Interviewer: The starting design is a 119-residue nanobody against an HxlR family transcriptional regulator from Flavobacteriales.

The target is: MLANGGCPKTMLSIKDALEAVEGKWKLLILFSLSEKPKRFNELSKEVIGITDKMLSKELKLLEMNKLIKREAFDAVPPKVEYSITEHGMSLEKVLDELHFWGLSHRSRILSDW

The starting binder is: EVQLLESGGGEVQPGGSLRLSCAASGFTSPSDQYSWYRQAPGKQREWVSHINGSGGTVYAESVKGRFTISRDNAKNTLYLQMSSLRAEDTAVYYCARFPGLFRAHETVWGQGTLVTVKP

Computed backbone of the complex, before any changes:
């Protein structure tokens, strides 16, 4: 609890977590990569509605937060793959709890309190 | 490989009770999450209840207050206690195991058990 002199730094950690996964696309990209490593064009097809410009931007942000990694291979033509990291996979438990809370929240809202 | 086997279905009069069981075999984890679904003849499968790895439970509105989901980790068994049964509860009941949101493609389903509520 933040009331009555709670730690203000607790809100900073929550804000950092939300920022790392916020927006329309970051979680969708992570869900796609949780299955297997993929190339840019595979991600562009699987994340319906994303533009290539936006996908490139989101991938850079996810890599900067160490949730995914980008690997370039010396091949002809050059091969680049994206994969979810161990740090990125650690979000699963957080998302599972958020999902459960969302189910409970929806049920409470629909019950006409 | 995880396998699920439902049991406990049968015929019951309105207002009656049944307890369904779902025995899990193979590799399981205490953190696995489980759901019950049901499918009446000619209808789409609908979600009934969910229990998460921490034991939290949630129910569809149509069964809230009448059904109780629970689990016994020592026996690797999921339960659905059904009471105050109605004709509209007639369906094949399925259990499902979910290892987590990033592993949803690894969801396992049981074969189902029939519940018939007769007038």
């Amino acid at each position: 609890m933040l009331a009555n002199g709670g730690c203000p730094k607790t809100m900073l950690s929550i804000k950092d977590a939300l920022e790392a996964v916020e927006g329309k696309w970051k979680l969708l990209i992570l869900f796609s990569l949780s299955e297997k490593p993929k190339r840019f064009n595979e991600l562009s097809k699987e994340v319906i509605g994303i533009t290539d410009k936006m996908l490139s931007k989101e991938l850079k942000l996810l890599e900067m937060n160490k949730l995914i990694k980008r690997e370039a291979f010396d091949a002809v033509p050059p091969k680049v793959e994206y994969s979810i990291t161990e740090h990125g996979m650690s979000l699963e438990k957080v998302l599972d709890e958020l999902h459960f809370w969302g189910l409970s929240h929806r049920s409470r809202i629909l019950s006409d309190w | 490989e995880v396998q699920l086997l439902e049991s406990g279905g049968g015929e019951v009069q309105p207002g009656g009770s049944l307890r369904l069981s779902c025995a899990a075999s193979g590799f399981t984890s205490p953190s696995d999450q489980y759901s019950w679904y049901r499918q009446a003849p000619g209808k789409q499968r609908e979600w009934v209840s969910h229990i998460n790895g921490s034991g939290g439970t949630v129910y569809a509105e149509s069964v809230k207050g009448r059904f109780t989901i629970s689990r016994d980790n020592a026996k690797n068994t999921l339960y659905l206690q059904m009471s105050s049964l109605r004709a509209e509860d007639t369906a094949v009941y399925y259990c499902a195991r979910f290892p987590g949101l990033f592993r949803a493609h690894e969801t396992v389903w049981g074969q189902g058990t029939l519940v018939t509520v007769k007038p």

How does it sit?

Designer: The structures and binding changes are all computed, and none is confirmed by measurement. Numbering is sequential along each chain, without an antibody scheme.

The binder lies against a mostly helical surface. In CDR3, its Phe102 nestles among target Leu30, Phe31, Ile84, Met89, Leu95 and their neighbours, its Leu101 meets target Leu95, Asp96 and His99, and its Arg103 forms a salt bridge with target Glu92. In CDR2, binder Asn52 and Val58 rest on target Phe100. Hydrogen bonds link binder Gln33 to target Asp96, and binder Glu61 and Lys64 to target Ser107.

Interviewer: Each trial mutates the best design so far. How does tyrosine 59 to aspartate fare against the start?

Designer: About equally, by prediction. Either residue at this CDR2 position only grazes target Ser107. Binder Lys64 gains a hydrogen bond to target Ser111 without evident benefit, and tyrosine stays.

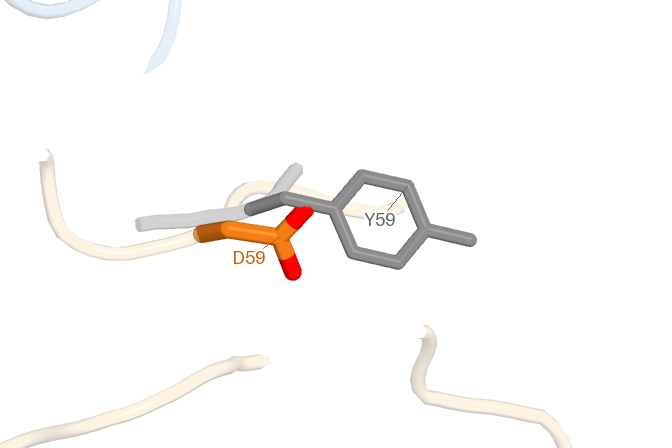
Tyrosine 59 to aspartate, with the old side chain gray and the new orange; target residues, blue in close-ups, are too distant to appear here. In every panel, a dashed line is a polar contact in that particular model; some don't hold up in repeat predictions, and the text doesn't count them.

Interviewer: Say we change glycine 100 to asparagine. Gain, loss or no real change?

Designer: A large predicted loss. Binder Gly100, in CDR3, lightly touches target Glu92 and Asp96. The variant cannot be placed reliably, so I can only infer that the loop needs glycine's small size or backbone freedom.

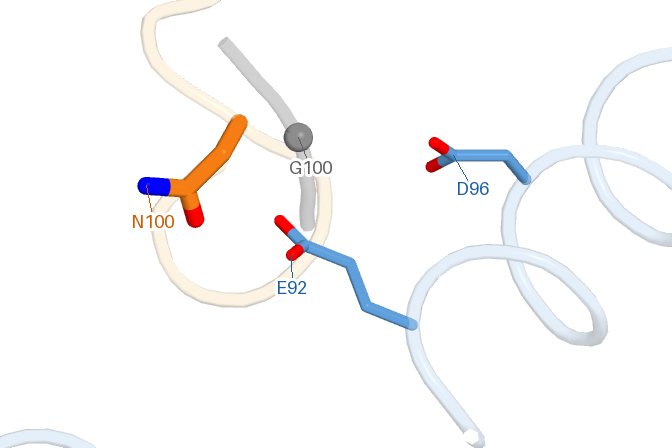
Glycine 100 to asparagine, beside target Glu92 and Asp96.

Interviewer: What is the expected effect of phenylalanine 102 to serine?

Designer: It is expected to diminish binding greatly. The binder's ring fills a hydrophobic patch around target Phe31, Ile84 and Met89, which small, polar serine probably cannot cover. The variant has no dependable pose, and phenylalanine stays.

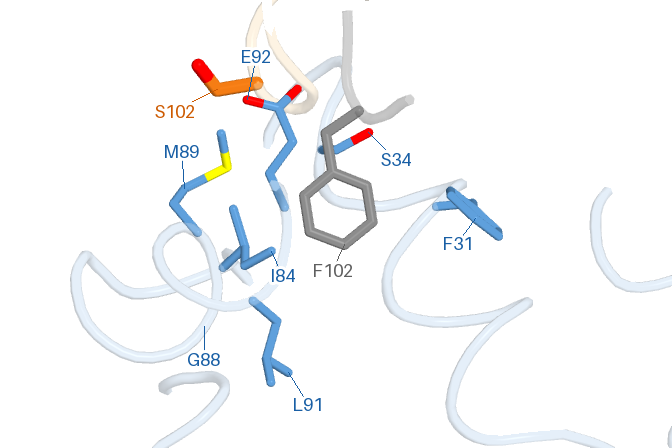
Phenylalanine 102 to serine, overlaid on the earlier pose, near target Phe31, Ile84 and Met89.

Interviewer: Does glycine 100 to lysine make a weaker binder?

Designer: Yes, weaker in the prediction. A positive charge might seem suited to target Glu92 and Asp96, but any attraction apparently fails to repay the loss of glycine. Where lysine would sit is uncertain.

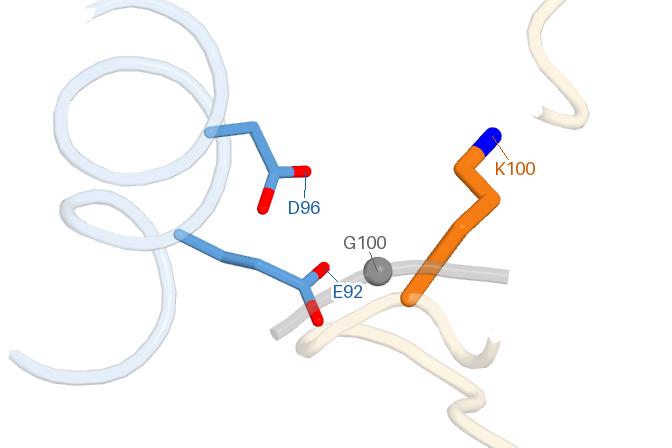
Glycine 100 to lysine, overlaid on the earlier pose, with target Glu92 and Asp96.

Interviewer: Does glycine 100 to arginine reduce affinity?

Designer: Yes, it reduces predicted affinity. Again there is no trustworthy pose to read contacts from. Neutral and positive replacements both suffer, suggesting a problem of shape, so glycine stays.

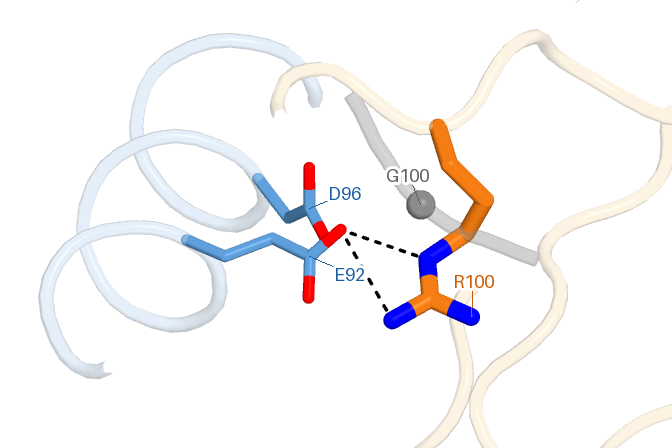
Glycine 100 to arginine, near target Glu92 and Asp96.

Interviewer: How does phenylalanine 98 to tryptophan fare?

Designer: It is predicted to fare better. Binder Phe98, in CDR3, has no consistent target contact, whereas the larger tryptophan reaches target His99 and Phe100. The binder's framework Trp47 also settles against target Phe100, Leu103 and Ser104. This added packing seems to outweigh some lost by binder Val58, Leu101 and Phe102. Trp98 is carried forward.

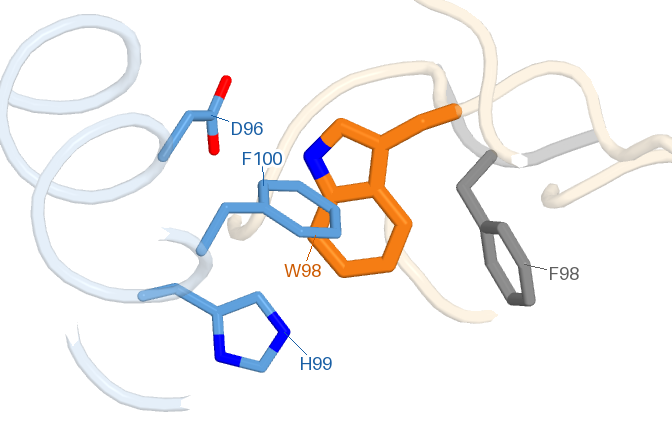
Phenylalanine 98 to tryptophan, with target Asp96, His99 and Phe100.

Interviewer: Say we add arginine 103 to asparagine. Gain, loss or neither?

Designer: No real change in computed binding. Despite its starting salt bridge, binder Arg103 only brushes target Glu92 in the best design so far, and asparagine does likewise. Binder Trp98 picks up contact with target Asp96, but the mutation is not kept.

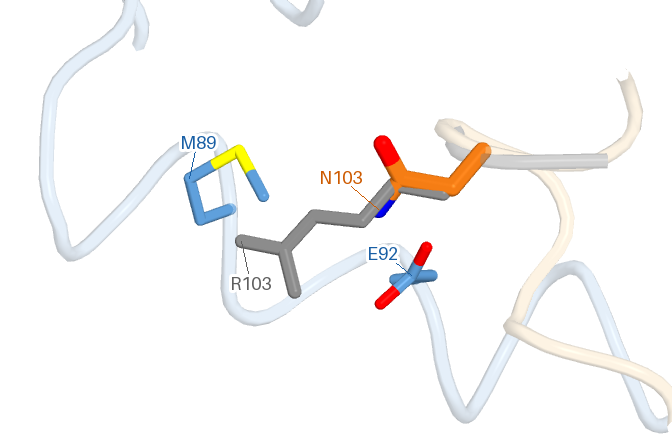
Arginine 103 to asparagine, beside target Met89 and Glu92.

Interviewer: What should we expect from tryptophan 98 to methionine?

Designer: Diminished binding is expected. Methionine loses the hold on target His99 and Phe100, and binder Trp47 loses its packing too. Contacts return at binder Asn52, Val58 and Lys64 without compensating. A flexible chain seems a poor substitute for the broad ring.

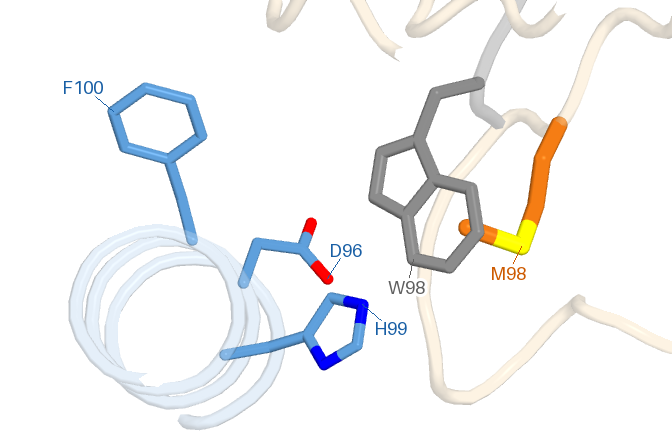
Tryptophan 98 to methionine, with target Asp96, His99 and Phe100.

Interviewer: Does asparagine 52 to phenylalanine weaken the binder?

Designer: No, it is predicted to strengthen it. At this stage binder Asn52 hydrogen-bonds to target Glu97. Phenylalanine instead lies across target Asp96, Glu97 and Phe100, and binder Trp98 gains contact with target Asp96. The wider packing plausibly repays both that lost bond and one from binder Phe102's backbone to target Ser34. Phe52 is kept.

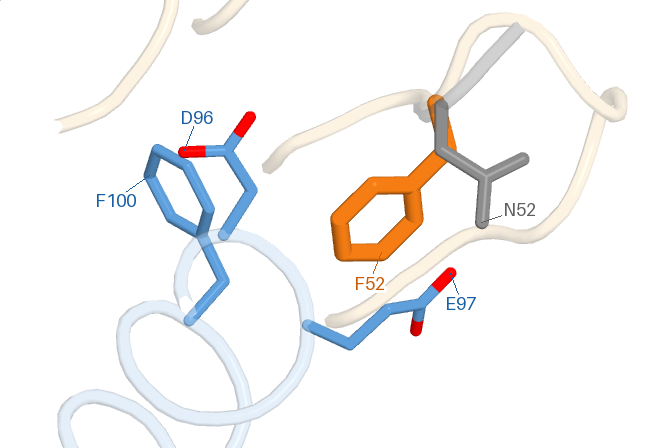
Asparagine 52 to phenylalanine, with target Asp96, Glu97 and Phe100.

Interviewer: Does histidine 50 to valine lower affinity?

Designer: Yes, modelled affinity falls sharply. Both residues at this CDR2 position touch target Phe100. Binder Trp98 loses a hydrogen bond it has by now to target Asp96, while binder Gln33 gains packing on that aspartate. Histidine's flat ring may suit the target's ring better.

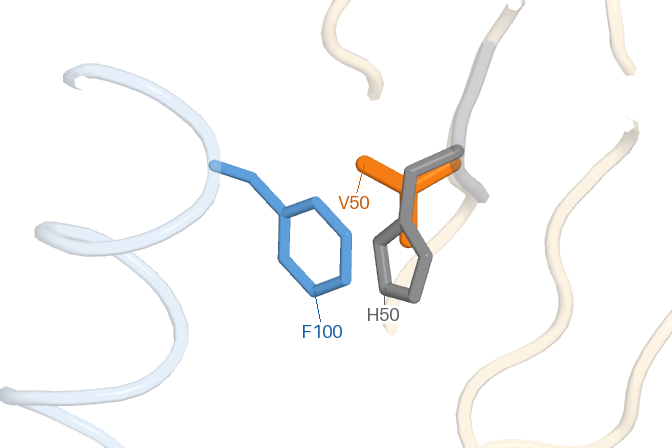
Histidine 50 to valine, beside target Phe100.

Interviewer: How does histidine 50 to isoleucine compare with the best design so far?

Designer: It fares worse in the prediction. Isoleucine still meets target Phe100 and nothing else changes, so the contacts don't explain the drop.

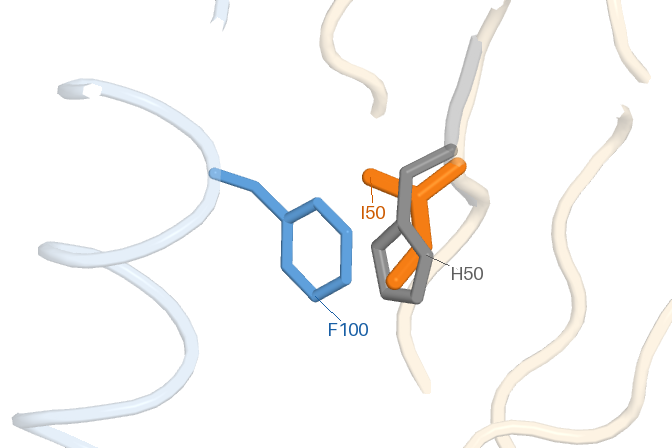
Histidine 50 to isoleucine, beside target Phe100.

Interviewer: Suppose we change phenylalanine 52 to isoleucine. Gain, loss or no change?

Designer: A predicted loss. Isoleucine keeps contact with target Glu97 but misses target Asp96 and Phe100. Being hydrophobic appears insufficient without the ring's reach, and phenylalanine stays.

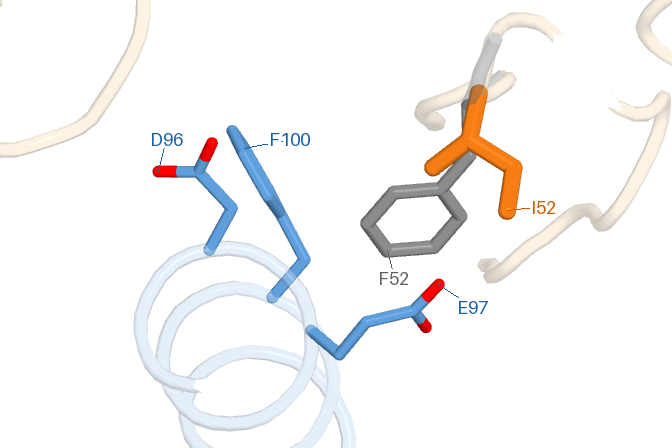
Phenylalanine 52 to isoleucine, with target Asp96, Glu97 and Phe100.

Interviewer: What is the expected effect of tryptophan 98 to asparagine?

Designer: It is expected to diminish binding. Tryptophan hydrogen-bonds to target Asp96 and covers target Asp96, His99 and Phe100, while asparagine merely skims the last. Binder Leu101 and Phe102 regain contacts, but as with methionine, the missing ring probably matters more.

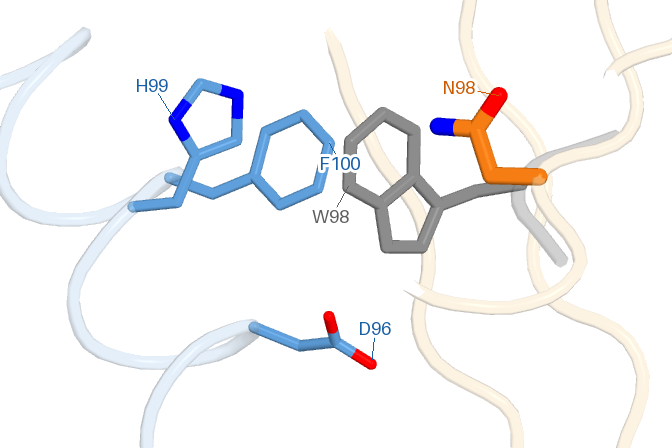
Tryptophan 98 to asparagine, with target Asp96, His99 and Phe100.

Interviewer: Does histidine 50 to threonine make a weaker binder?

Designer: Yes, far weaker by prediction. Contact with target Phe100 persists, and binder Gln33 gains packing on target Asp96, which leaves the loss unexplained. Threonine, valine and isoleucine all branch near the backbone and lack a ring, and either feature could be responsible. Histidine stays.

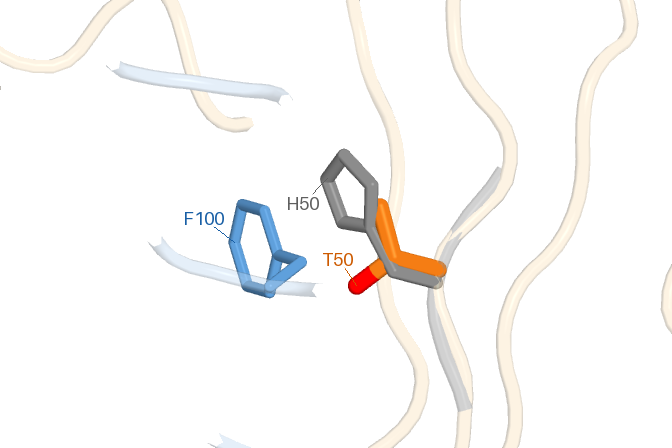
Histidine 50 to threonine, beside target Phe100.

Interviewer: Does leucine 101 to phenylalanine reduce affinity?

Designer: No, it raises predicted affinity. Phenylalanine keeps leucine's packing against target Leu95 and its backbone hydrogen bond to target Asp96. It adds contact with target Phe31 and a backbone bond to target Glu92. The ring likely extends the hydrophobic surface beside binder Phe102, and the mutation is carried forward.

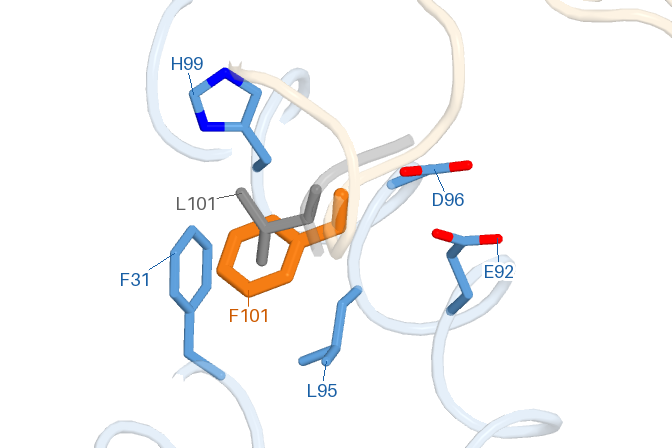
Leucine 101 to phenylalanine, with target Phe31, Glu92, Leu95 and Asp96.

Interviewer: Say we introduce glycine 100 to isoleucine. Gain, loss or no change?

Designer: A large computed loss. Isoleucine presses on target Glu92, which glycine hardly touches, and binder Phe102 loses its backbone hydrogen bond to that glutamate. The added bulk may displace the loop.

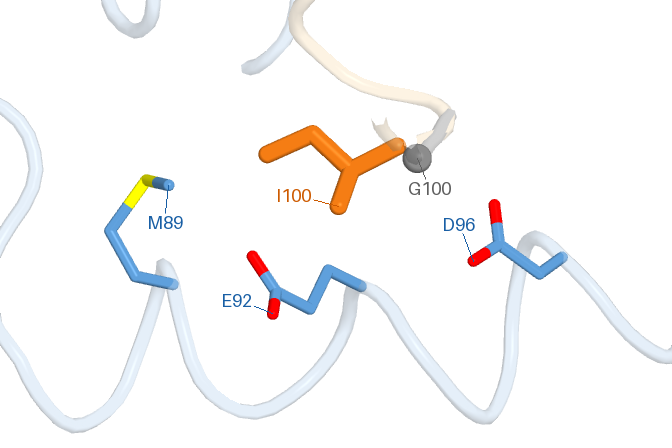
Glycine 100 to isoleucine, near target Met89, Glu92 and Asp96.

Interviewer: What do you expect from glycine 100 to asparagine, now in the best design so far?

Designer: It is expected to diminish binding. Asparagine also leans on target Glu92, the same backbone bond disappears, and binder Trp98 loses packing against target Asp96. Every replacement tried fits the inference that this loop accommodates a side chain poorly here.

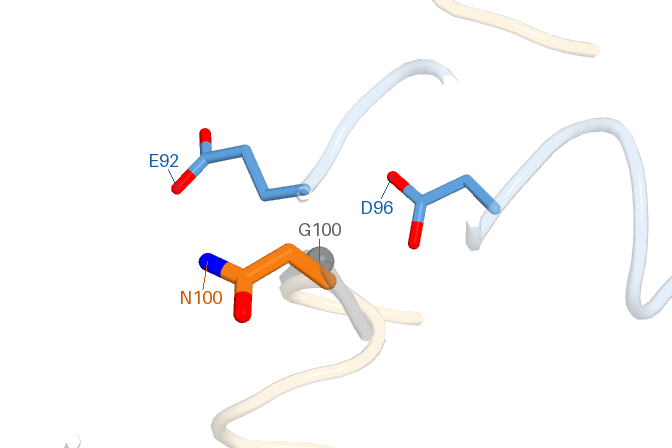
Glycine 100 to asparagine, with target Glu92 and Asp96.

Interviewer: Which design comes out best overall?

Designer: The one combining phenylalanine 98 to tryptophan, asparagine 52 to phenylalanine and leucine 101 to phenylalanine. It is predicted to bind far better than the start, with a confidently modelled interface.

Its sequence is: EVQLLESGGGEVQPGGSLRLSCAASGFTSPSDQYSWYRQAPGKQREWVSHIFGSGGTVYAESVKGRFTISRDNAKNTLYLQMSSLRAEDTAVYYCARWPGFFRAHETVWGQGTLVTVKP

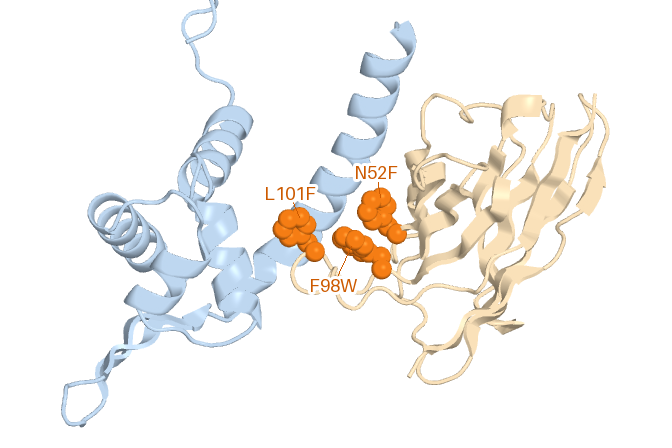
The whole final complex, target pale blue and binder pale orange, with side chains that differ from the start as orange spheres.

Interviewer: What does this target want from a binder?

Designer: The predictions favor aromatic side chains over two neighbouring patches. Around target Phe31 and Leu95, they favor phenylalanine at binder positions 101 and 102. Around target Phe100, they favor binder Trp98, Phe52 and His50, with the unvaried Trp47 alongside. Hydrogen bonds complete the fit, from the CDR3 backbone to target Glu92 and Asp96, and from binder Gln33 and Trp98 to that same aspartate.

They also favor keeping glycine at binder position 100, even though nearby target acids seem to invite a positive charge. They disfavor the non-aromatic replacements tried at binder positions 50, 52, 98 and 102, while the mutations tried at the lightly engaged positions 59 and 103 make little difference.